User: The target is a bacterial glutathione-dependent peroxiredoxin.

Target sequence: MTLSVGDKLPDANLLRMGAEDPETISLSPLLAGRKVVIFAVPSAFSGTCTTAHVPSYIRTKPALDQAGVDDVICIAANDPFVMSAWADATGAADAGLLFLSDALSEFTKAVGMDFTAPHVGLINRSKRYGAYVVDGVVKILHIEDNPGMCGISAGEAMLEAIQG

Starting binder: MSKLERLREIFRRMGLPEEVVEDKLRGMRAAMEAAKRRYGLSEEEVEKRPKFVRAYAWYARLLEEVERRRRRR

Predicted complex (target, then binder):
Amino acid sequence: MTLSVGDKLPDANLLRMGAEDPETISLSPLLAGRKVVIFAVPSAFSGTCTTAHVPSYIRTKPALDQAGVDDVICIAANDPFVMSAWADATGAADAGLLFLSDALSEFTKAVGMDFTAPHVGLINRSKRYGAYVVDGVVKILHIEDNPGMCGISAGEAMLEAIQG
Amino acid sequence: MSKLERLREIFRRMGLPEEVVEDKLRGMRAAMEAAKRRYGLSEEEVEKRPKFVRAYAWYARLLEEVERRRRRR
Repeated sequence: MTLSVGDKLPDANLLRMGAEDPETISLSPLLAGRKVVIFAVPSAFSGTCTTAHVPSYIRTKPALDQAGVDDVICIAANDPFVMSAWADATGAADAGLLFLSDALSEFTKAVGMDFTAPHVGLINRSKRYGAYVVDGVVKILHIEDNPGMCGISAGEAMLEAIQG
Repeated sequence: MSKLERLREIFRRMGLPEEVVEDKLRGMRAAMEAAKRRYGLSEEEVEKRPKFVRAYAWYARLLEEVERRRRRR
């Protein structure tokens, strides 16, 4: 499928760091009956992801909570160790953002948001997007035309769209 | 041999394409550099941090499983 407003997101087995080892977290139960903002990035520790995209959701997290958003989730095709380190380094973990690893790019491919740019070492990575998902159904979807840009997928644009 | 060079060998032995190996190592290098900056640590000190030690051990166990599956052919 190609991700669109009105779609029910497929289930996926994503990874997060547990107390010692990675653990699997299923996406569908995380979304069921809840209001969730998902933002996806091409690469943990890349410039735009680190300096613009993640900080925008850190800044807007309190207002999103106030608007009734139950979780703000970052998804990237990096492994769970890298995702955990990135969440710490950006301050996102302290801000209450949930970083999930789509290490095999299975969810990303299932929703048609994958791309590969081998000349810069990006293999089976996610396009940059933001989605507001209610009970697993996409209500708002902002996809960046250029993966190096962070504008319409940023936290401020998402918050504005949710608030109306 | 650095832990990152040991990880490179693990990924290669898993049979991952070279582009994928390099992509994964760039991520781990970035994680190590971030820890060095955040905590003021040397390379050696970062390599001893529990997160990095657990990452290496976890990948080493995955390699053993991959090699076990190959031997069953």

Expert: Every structure and binding effect discussed here is computed, not measured.

User: Would swapping the binder's aspartate 23 to asparagine, arginine 26 to tyrosine and arginine 54 to proline hurt binding?

Expert: Yes, it's predicted to hurt. Originally, Asp23 forms a salt bridge with target Arg125, while Arg26 and Arg54 hydrogen-bond to the target backbone at Gly121 and Glu20. The variant cannot be placed reliably. Proline may disturb its helix, but no single swap can be blamed.

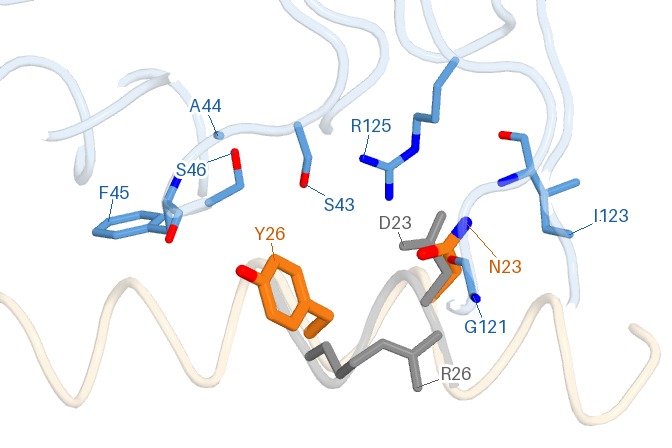
Aspartate 23 to asparagine and arginine 26 to tyrosine, overlaid on the earlier pose near target Gly121 and Arg125, with old side chains gray, new ones orange and target residues blue. The close-ups each come from a single predicted structure, whose polar contacts are dashed; the discussion ignores those that don't recur across predictions.

User: Will the target be bound less tightly after arginine 38 to glutamate, lysine 51 to tyrosine and tyrosine 59 to methionine?

Expert: Yes, less tightly, by prediction. In the starting binder, Arg38 grazes target Asp88, Lys51 bonds with target Ser84 and Asp88, and Tyr59 rests against target Phe81. No dependable arrangement emerges afterward; a more negative charge near Asp88 may contribute.

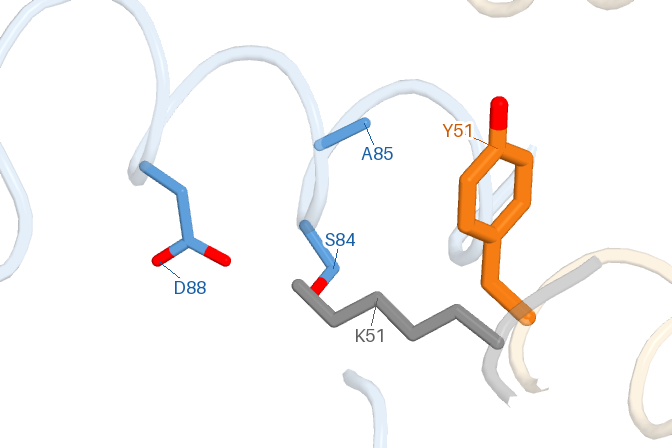
Lysine 51 to tyrosine, beside target Ser84, Ala85 and Asp88.

User: Which direction does affinity move with tyrosine 59 to tryptophan?

Expert: Downward, as modelled. Tyr59 lies against target Phe81, and the bulkier tryptophan may not fit there, though its contacts are uncertain.

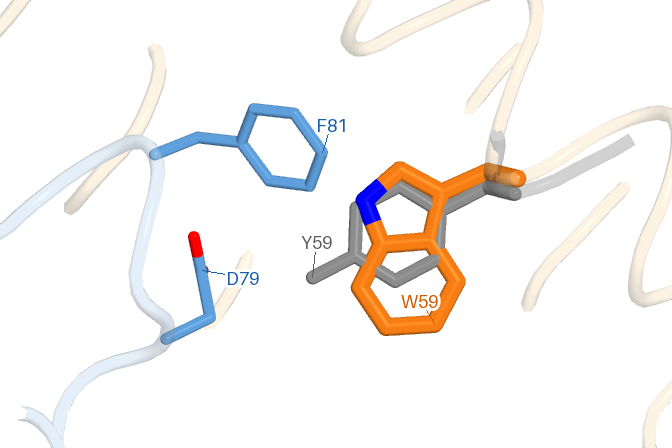
Tyrosine 59 to tryptophan, near target Asp79 and Phe81.

User: Does the arginine 54 to leucine variant retain, exceed or fall short of the starting design's binding?

Expert: It's predicted to fall short, with no clear binding position. Arg54 leans on target Glu20 and hydrogen-bonds to its backbone. Leucine's side chain offers neither that bond nor a positive charge, which probably suits this acidic loop poorly.

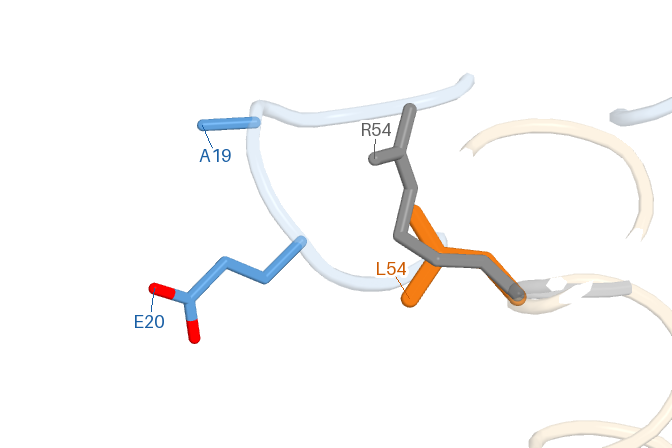
Arginine 54 to leucine, beside target Ala19 and Glu20.

User: Would alanine 31 to glutamine, arginine 38 to leucine and lysine 51 to histidine hurt how the binder sticks?

Expert: Yes, that's expected to hurt. Ala31 sits against target Phe45, Arg38 brushes target Asp88, and Lys51 forms a salt bridge with that aspartate. Crowding or lost charge could matter, but the variant's placement is too uncertain to tell.

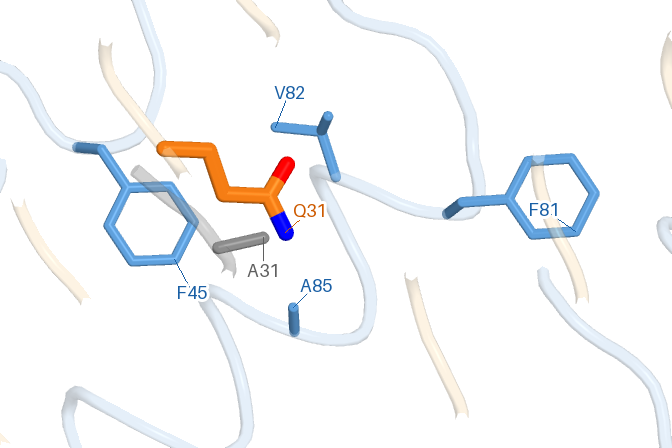
Alanine 31 to glutamine, among target Phe45, Phe81, Val82 and Ala85.

User: Will the target be held less tightly after tryptophan 58 to phenylalanine?

Expert: Yes, the predicted hold is weaker. Trp58 spans target Pro22 and Phe81. The variant has no trustworthy fit, perhaps because the smaller ring cannot cover both.

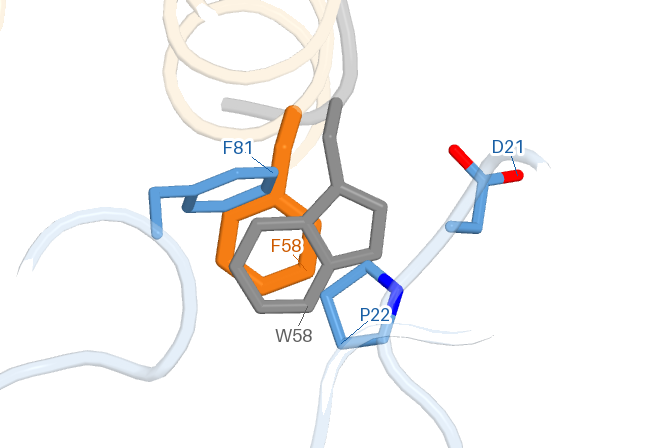
Tryptophan 58 to phenylalanine, near target Pro22 and Phe81.

User: Where does affinity go with aspartate 23 to alanine?

Expert: Predicted affinity stays about level. Alanine gives up the salt bridge to target Arg125, but binder Lys24 gains a salt bridge and Tyr59 a hydrogen bond, both to target Asp79, which may compensate. The starting design remains the current lead.

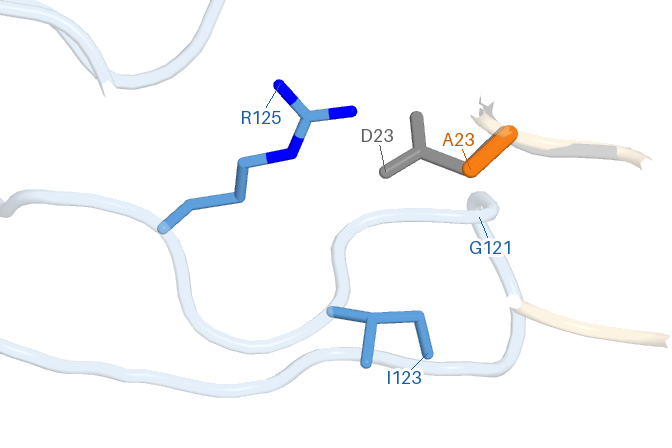
Aspartate 23 to alanine, near target Gly121, Ile123 and Arg125.

User: With methionine 28 to histidine, alanine 55 to methionine and alanine 57 to arginine, does binding match, exceed or trail the current lead's?

Expert: It's predicted to exceed it by far, and all three swaps carry forward. His28 keeps methionine's contact with target Val82 and adds a hydrogen bond to target Asp79. Met55, like alanine, meets target Phe81, possibly covering more of it. Position 57 has no lasting contact before or after. Binder Tyr59 also gains a hydrogen bond to Asp79, while Lys51 loses its bond to target Ser84. The credit cannot be assigned to any one swap.

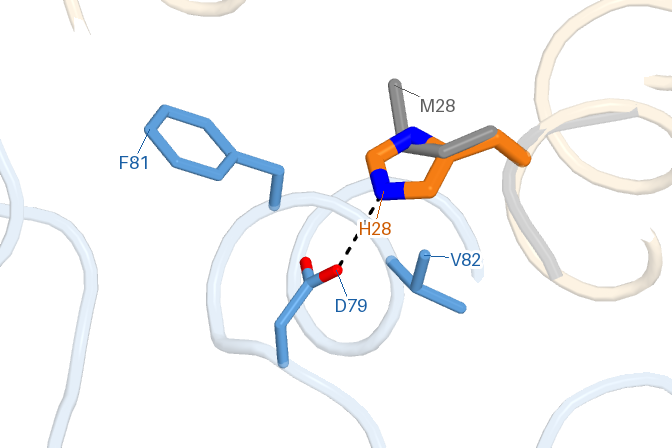
Methionine 28 to histidine, beside target Asp79, Phe81 and Val82.

User: Would alanine 31 to valine hurt binding?

Expert: Yes, it's predicted to hurt. Valine keeps alanine's contact with target Phe45 and also reaches Val82 and Ala85, but binder Lys51 loses its salt bridge to target Asp88. The extra bulk may shift the binder, so more contact need not mean a better fit.

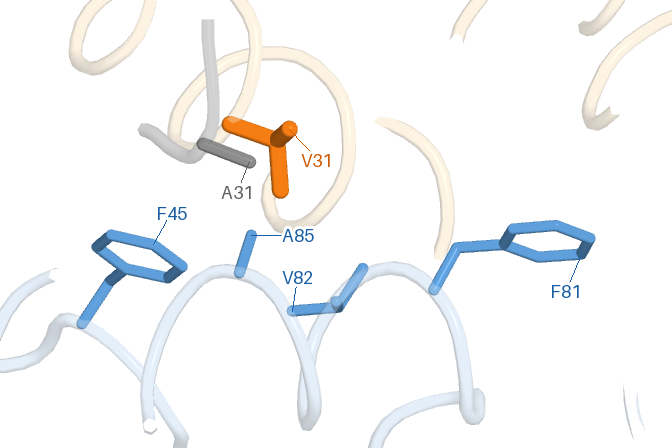
Alanine 31 to valine, among target Phe45, Val82 and Ala85.

User: Will binding be looser after aspartate 23 to leucine, alanine 31 to leucine and arginine 54 to lysine?

Expert: Yes, far looser in the prediction. The original residues meet target Arg125, Phe45 and Glu20 respectively, and the new contacts cannot be established. Given the valine result, crowding at position 31 is a plausible contributor.

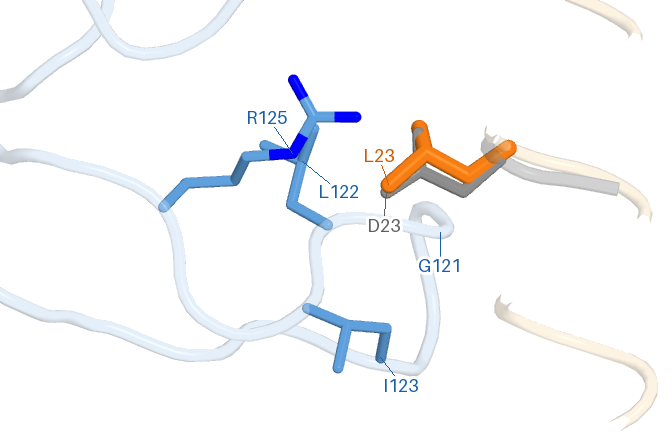
Aspartate 23 to leucine, overlaid on the earlier pose near target Ile123 and Arg125.

User: Which way does affinity move with the binder's glutamate 19 to aspartate?

Expert: Essentially nowhere, as computed. Both side chains rest on target Ile123, so the extra length seems unimportant. The current lead keeps glutamate.

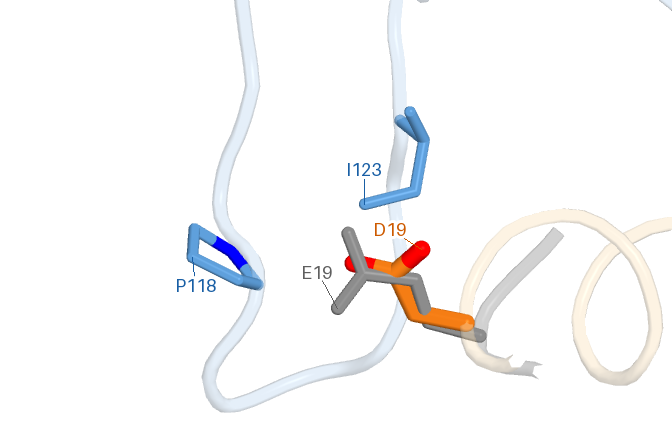
Glutamate 19 to aspartate, near target Pro118 and Ile123.

User: Does lysine 51 to leucine retain, exceed or fall short of the current lead's binding?

Expert: It exceeds it in the prediction, and the swap is kept. Lysine's salt bridge to target Asp88 gives way to packing against target Met17, Phe81 and Ala85, a nonpolar patch that probably suits leucine better. Binder Arg54 also gains a salt bridge to target Glu20.

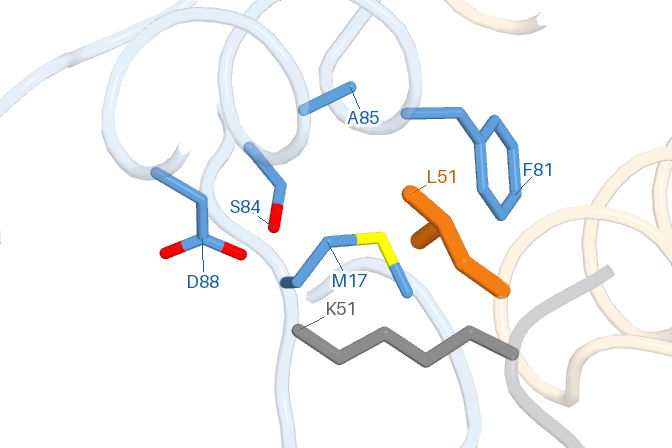
Lysine 51 to leucine, among target Met17, Phe81, Ala85 and Asp88.

User: Would leucine 51 to phenylalanine weaken the hold on the target?

Expert: Yes, it's expected to. The ring still meets target Phe81 and Ala85 but trades Met17 for Ser84. Binder Arg54 loses its salt bridge to target Glu20, although Lys24 gains one to target Asp79. Shape seems to matter here as well as hydrophobicity.

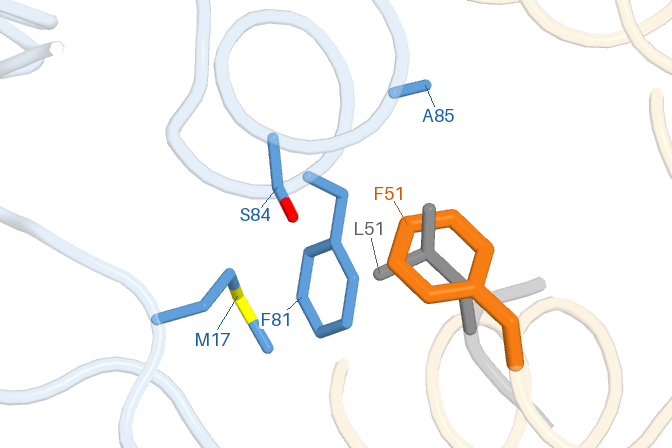
Leucine 51 to phenylalanine, among target Met17, Phe81, Ser84 and Ala85.

User: Will the target be bound less tightly after lysine 24 to phenylalanine, histidine 28 to lysine and alanine 31 to tyrosine?

Expert: Yes, much less tightly, as modelled. Beforehand, Lys24 skims target Ala103, His28 engages target Asp79 and Val82, and Ala31 meets target Phe45. No convincing complex emerges afterward. Losing histidine's hydrogen bond and crowding position 31 could both contribute.

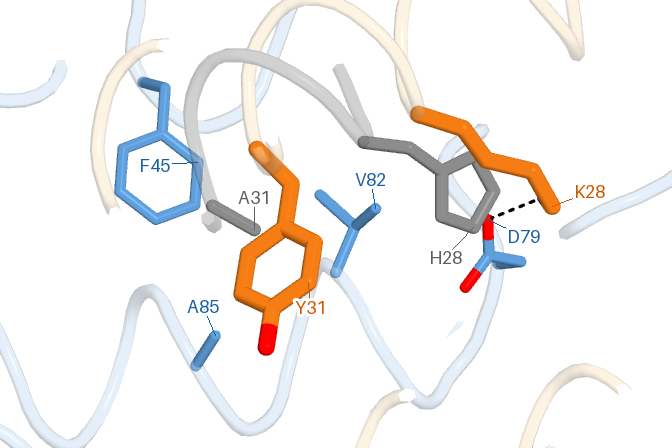
Histidine 28 to lysine and alanine 31 to tyrosine, near target Phe45, Asp79 and Val82.

User: Which direction does affinity take with phenylalanine 11 to tyrosine?

Expert: Upward, by prediction, so this becomes the current lead. Phe11 has no consistent target contact, and Tyr11 only just reaches target Asp79. Its hydroxyl may suit that polar neighbor, but so faint a contact doesn't explain the gain.

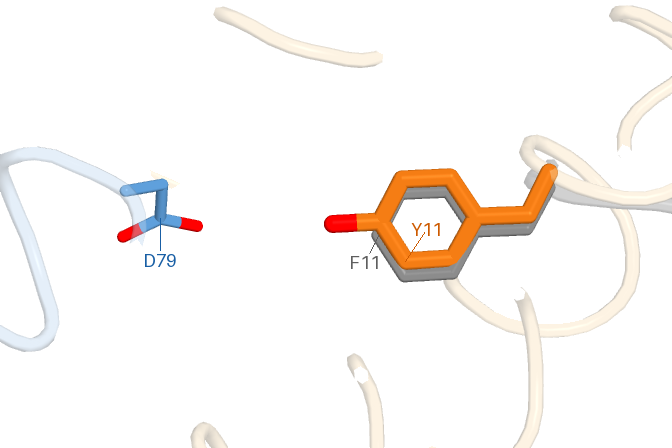
Phenylalanine 11 to tyrosine, near target Asp79.

User: Does the alanine 34 to isoleucine variant match, exceed or fall short of the current lead?

Expert: Its predicted binding falls far short. Ala34 lies against target Phe45, and with isoleucine the binder has no reliable placement. There is probably too little room for a branched side chain.

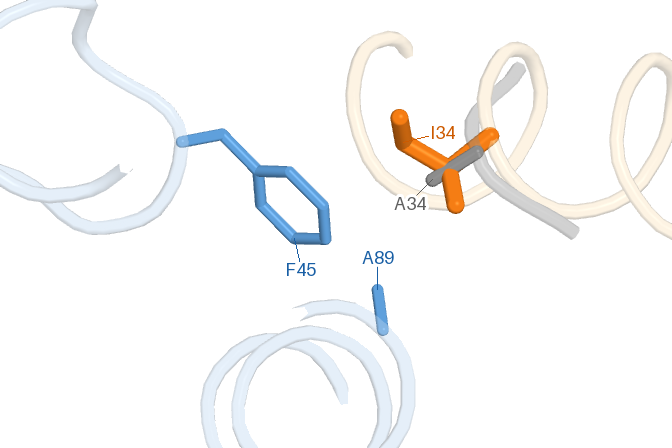
Alanine 34 to isoleucine, beside target Phe45 and Ala89.

User: Would aspartate 23 to proline, alanine 34 to isoleucine and arginine 61 to histidine hurt binding?

Expert: Yes, it's predicted to hurt badly. In the current lead, Asp23 bonds with target Arg125 and the Ile123 backbone, Ala34 meets target Phe45, and Arg61 pairs with target Asp21. The new contacts are unresolved. Isoleucine is already very damaging alone, so the other swaps' costs are unknown.

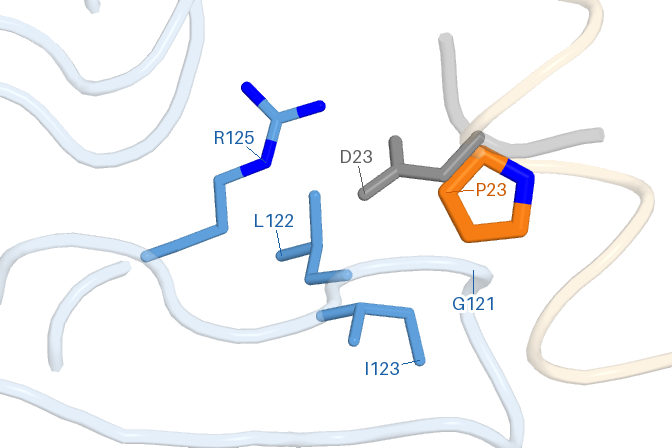
Aspartate 23 to proline, overlaid on the earlier pose near target Ile123 and Arg125.

User: Will the target be held less tightly after the binder's glutamate 19 to alanine?

Expert: No, about equally tightly, as computed. Alanine loses most of glutamate's contact with target Ile123, suggesting that contact contributes little. The swap is not kept.

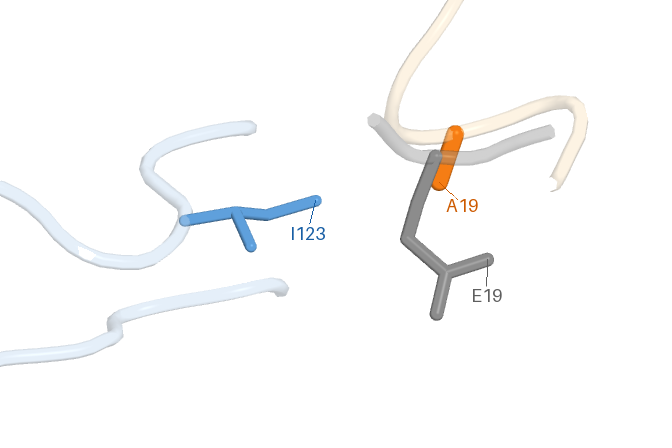
Glutamate 19 to alanine, beside target Ile123.

User: Which design is best overall?

Expert: The best combines phenylalanine 11 to tyrosine, methionine 28 to histidine, lysine 51 to leucine, alanine 55 to methionine and alanine 57 to arginine. It is predicted to bind far better than the start, with a confidently modelled interface.

Final sequence: MSKLERLREIYRRMGLPEEVVEDKLRGHRAAMEAAKRRYGLSEEEVEKRPLFVRMYRWYARLLEEVERRRRRR

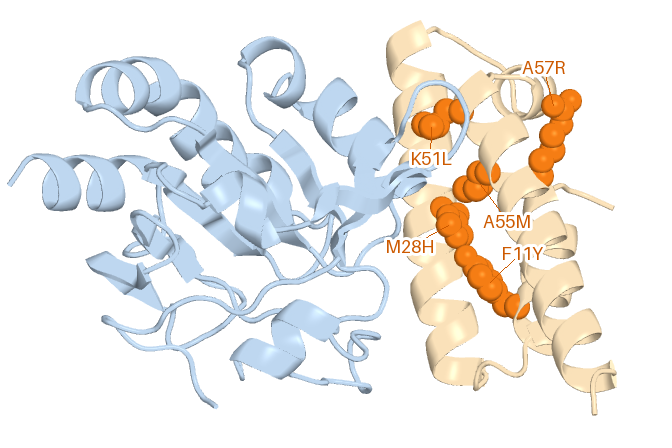
The final complex, with the target pale blue, the binder pale orange and side chains that differ from the start as orange spheres.

User: What does this target want from a binder?

Expert: The predictions favor well-fitted nonpolar cover around target Phe81, supplied by binder Leu51, Met55, Trp58 and Tyr59. Leucine does better at 51 than lysine or phenylalanine, and neither phenylalanine at 58 nor tryptophan at 59 matches the original ring. Against target Phe45, they favor small residues: alanine at binder positions 31 and 34, alongside the untested Ala30.

Around that core, the favored design has polar partners. Binder His28 and Tyr59 hydrogen-bond to target Asp79, with Tyr11 nearby, and binder Arg54 and Arg61 pair with target Glu20 and Asp21. Binder Arg26 and Arg38 reach the target backbone. Binder position 19 appears tolerant, and position 23 accepts alanine in the starting design.

Above all, the predictions argue against adding bulk opposite target Phe45, resizing the aromatic rings that cover target Phe81, or putting a nonpolar residue in place of binder Arg54.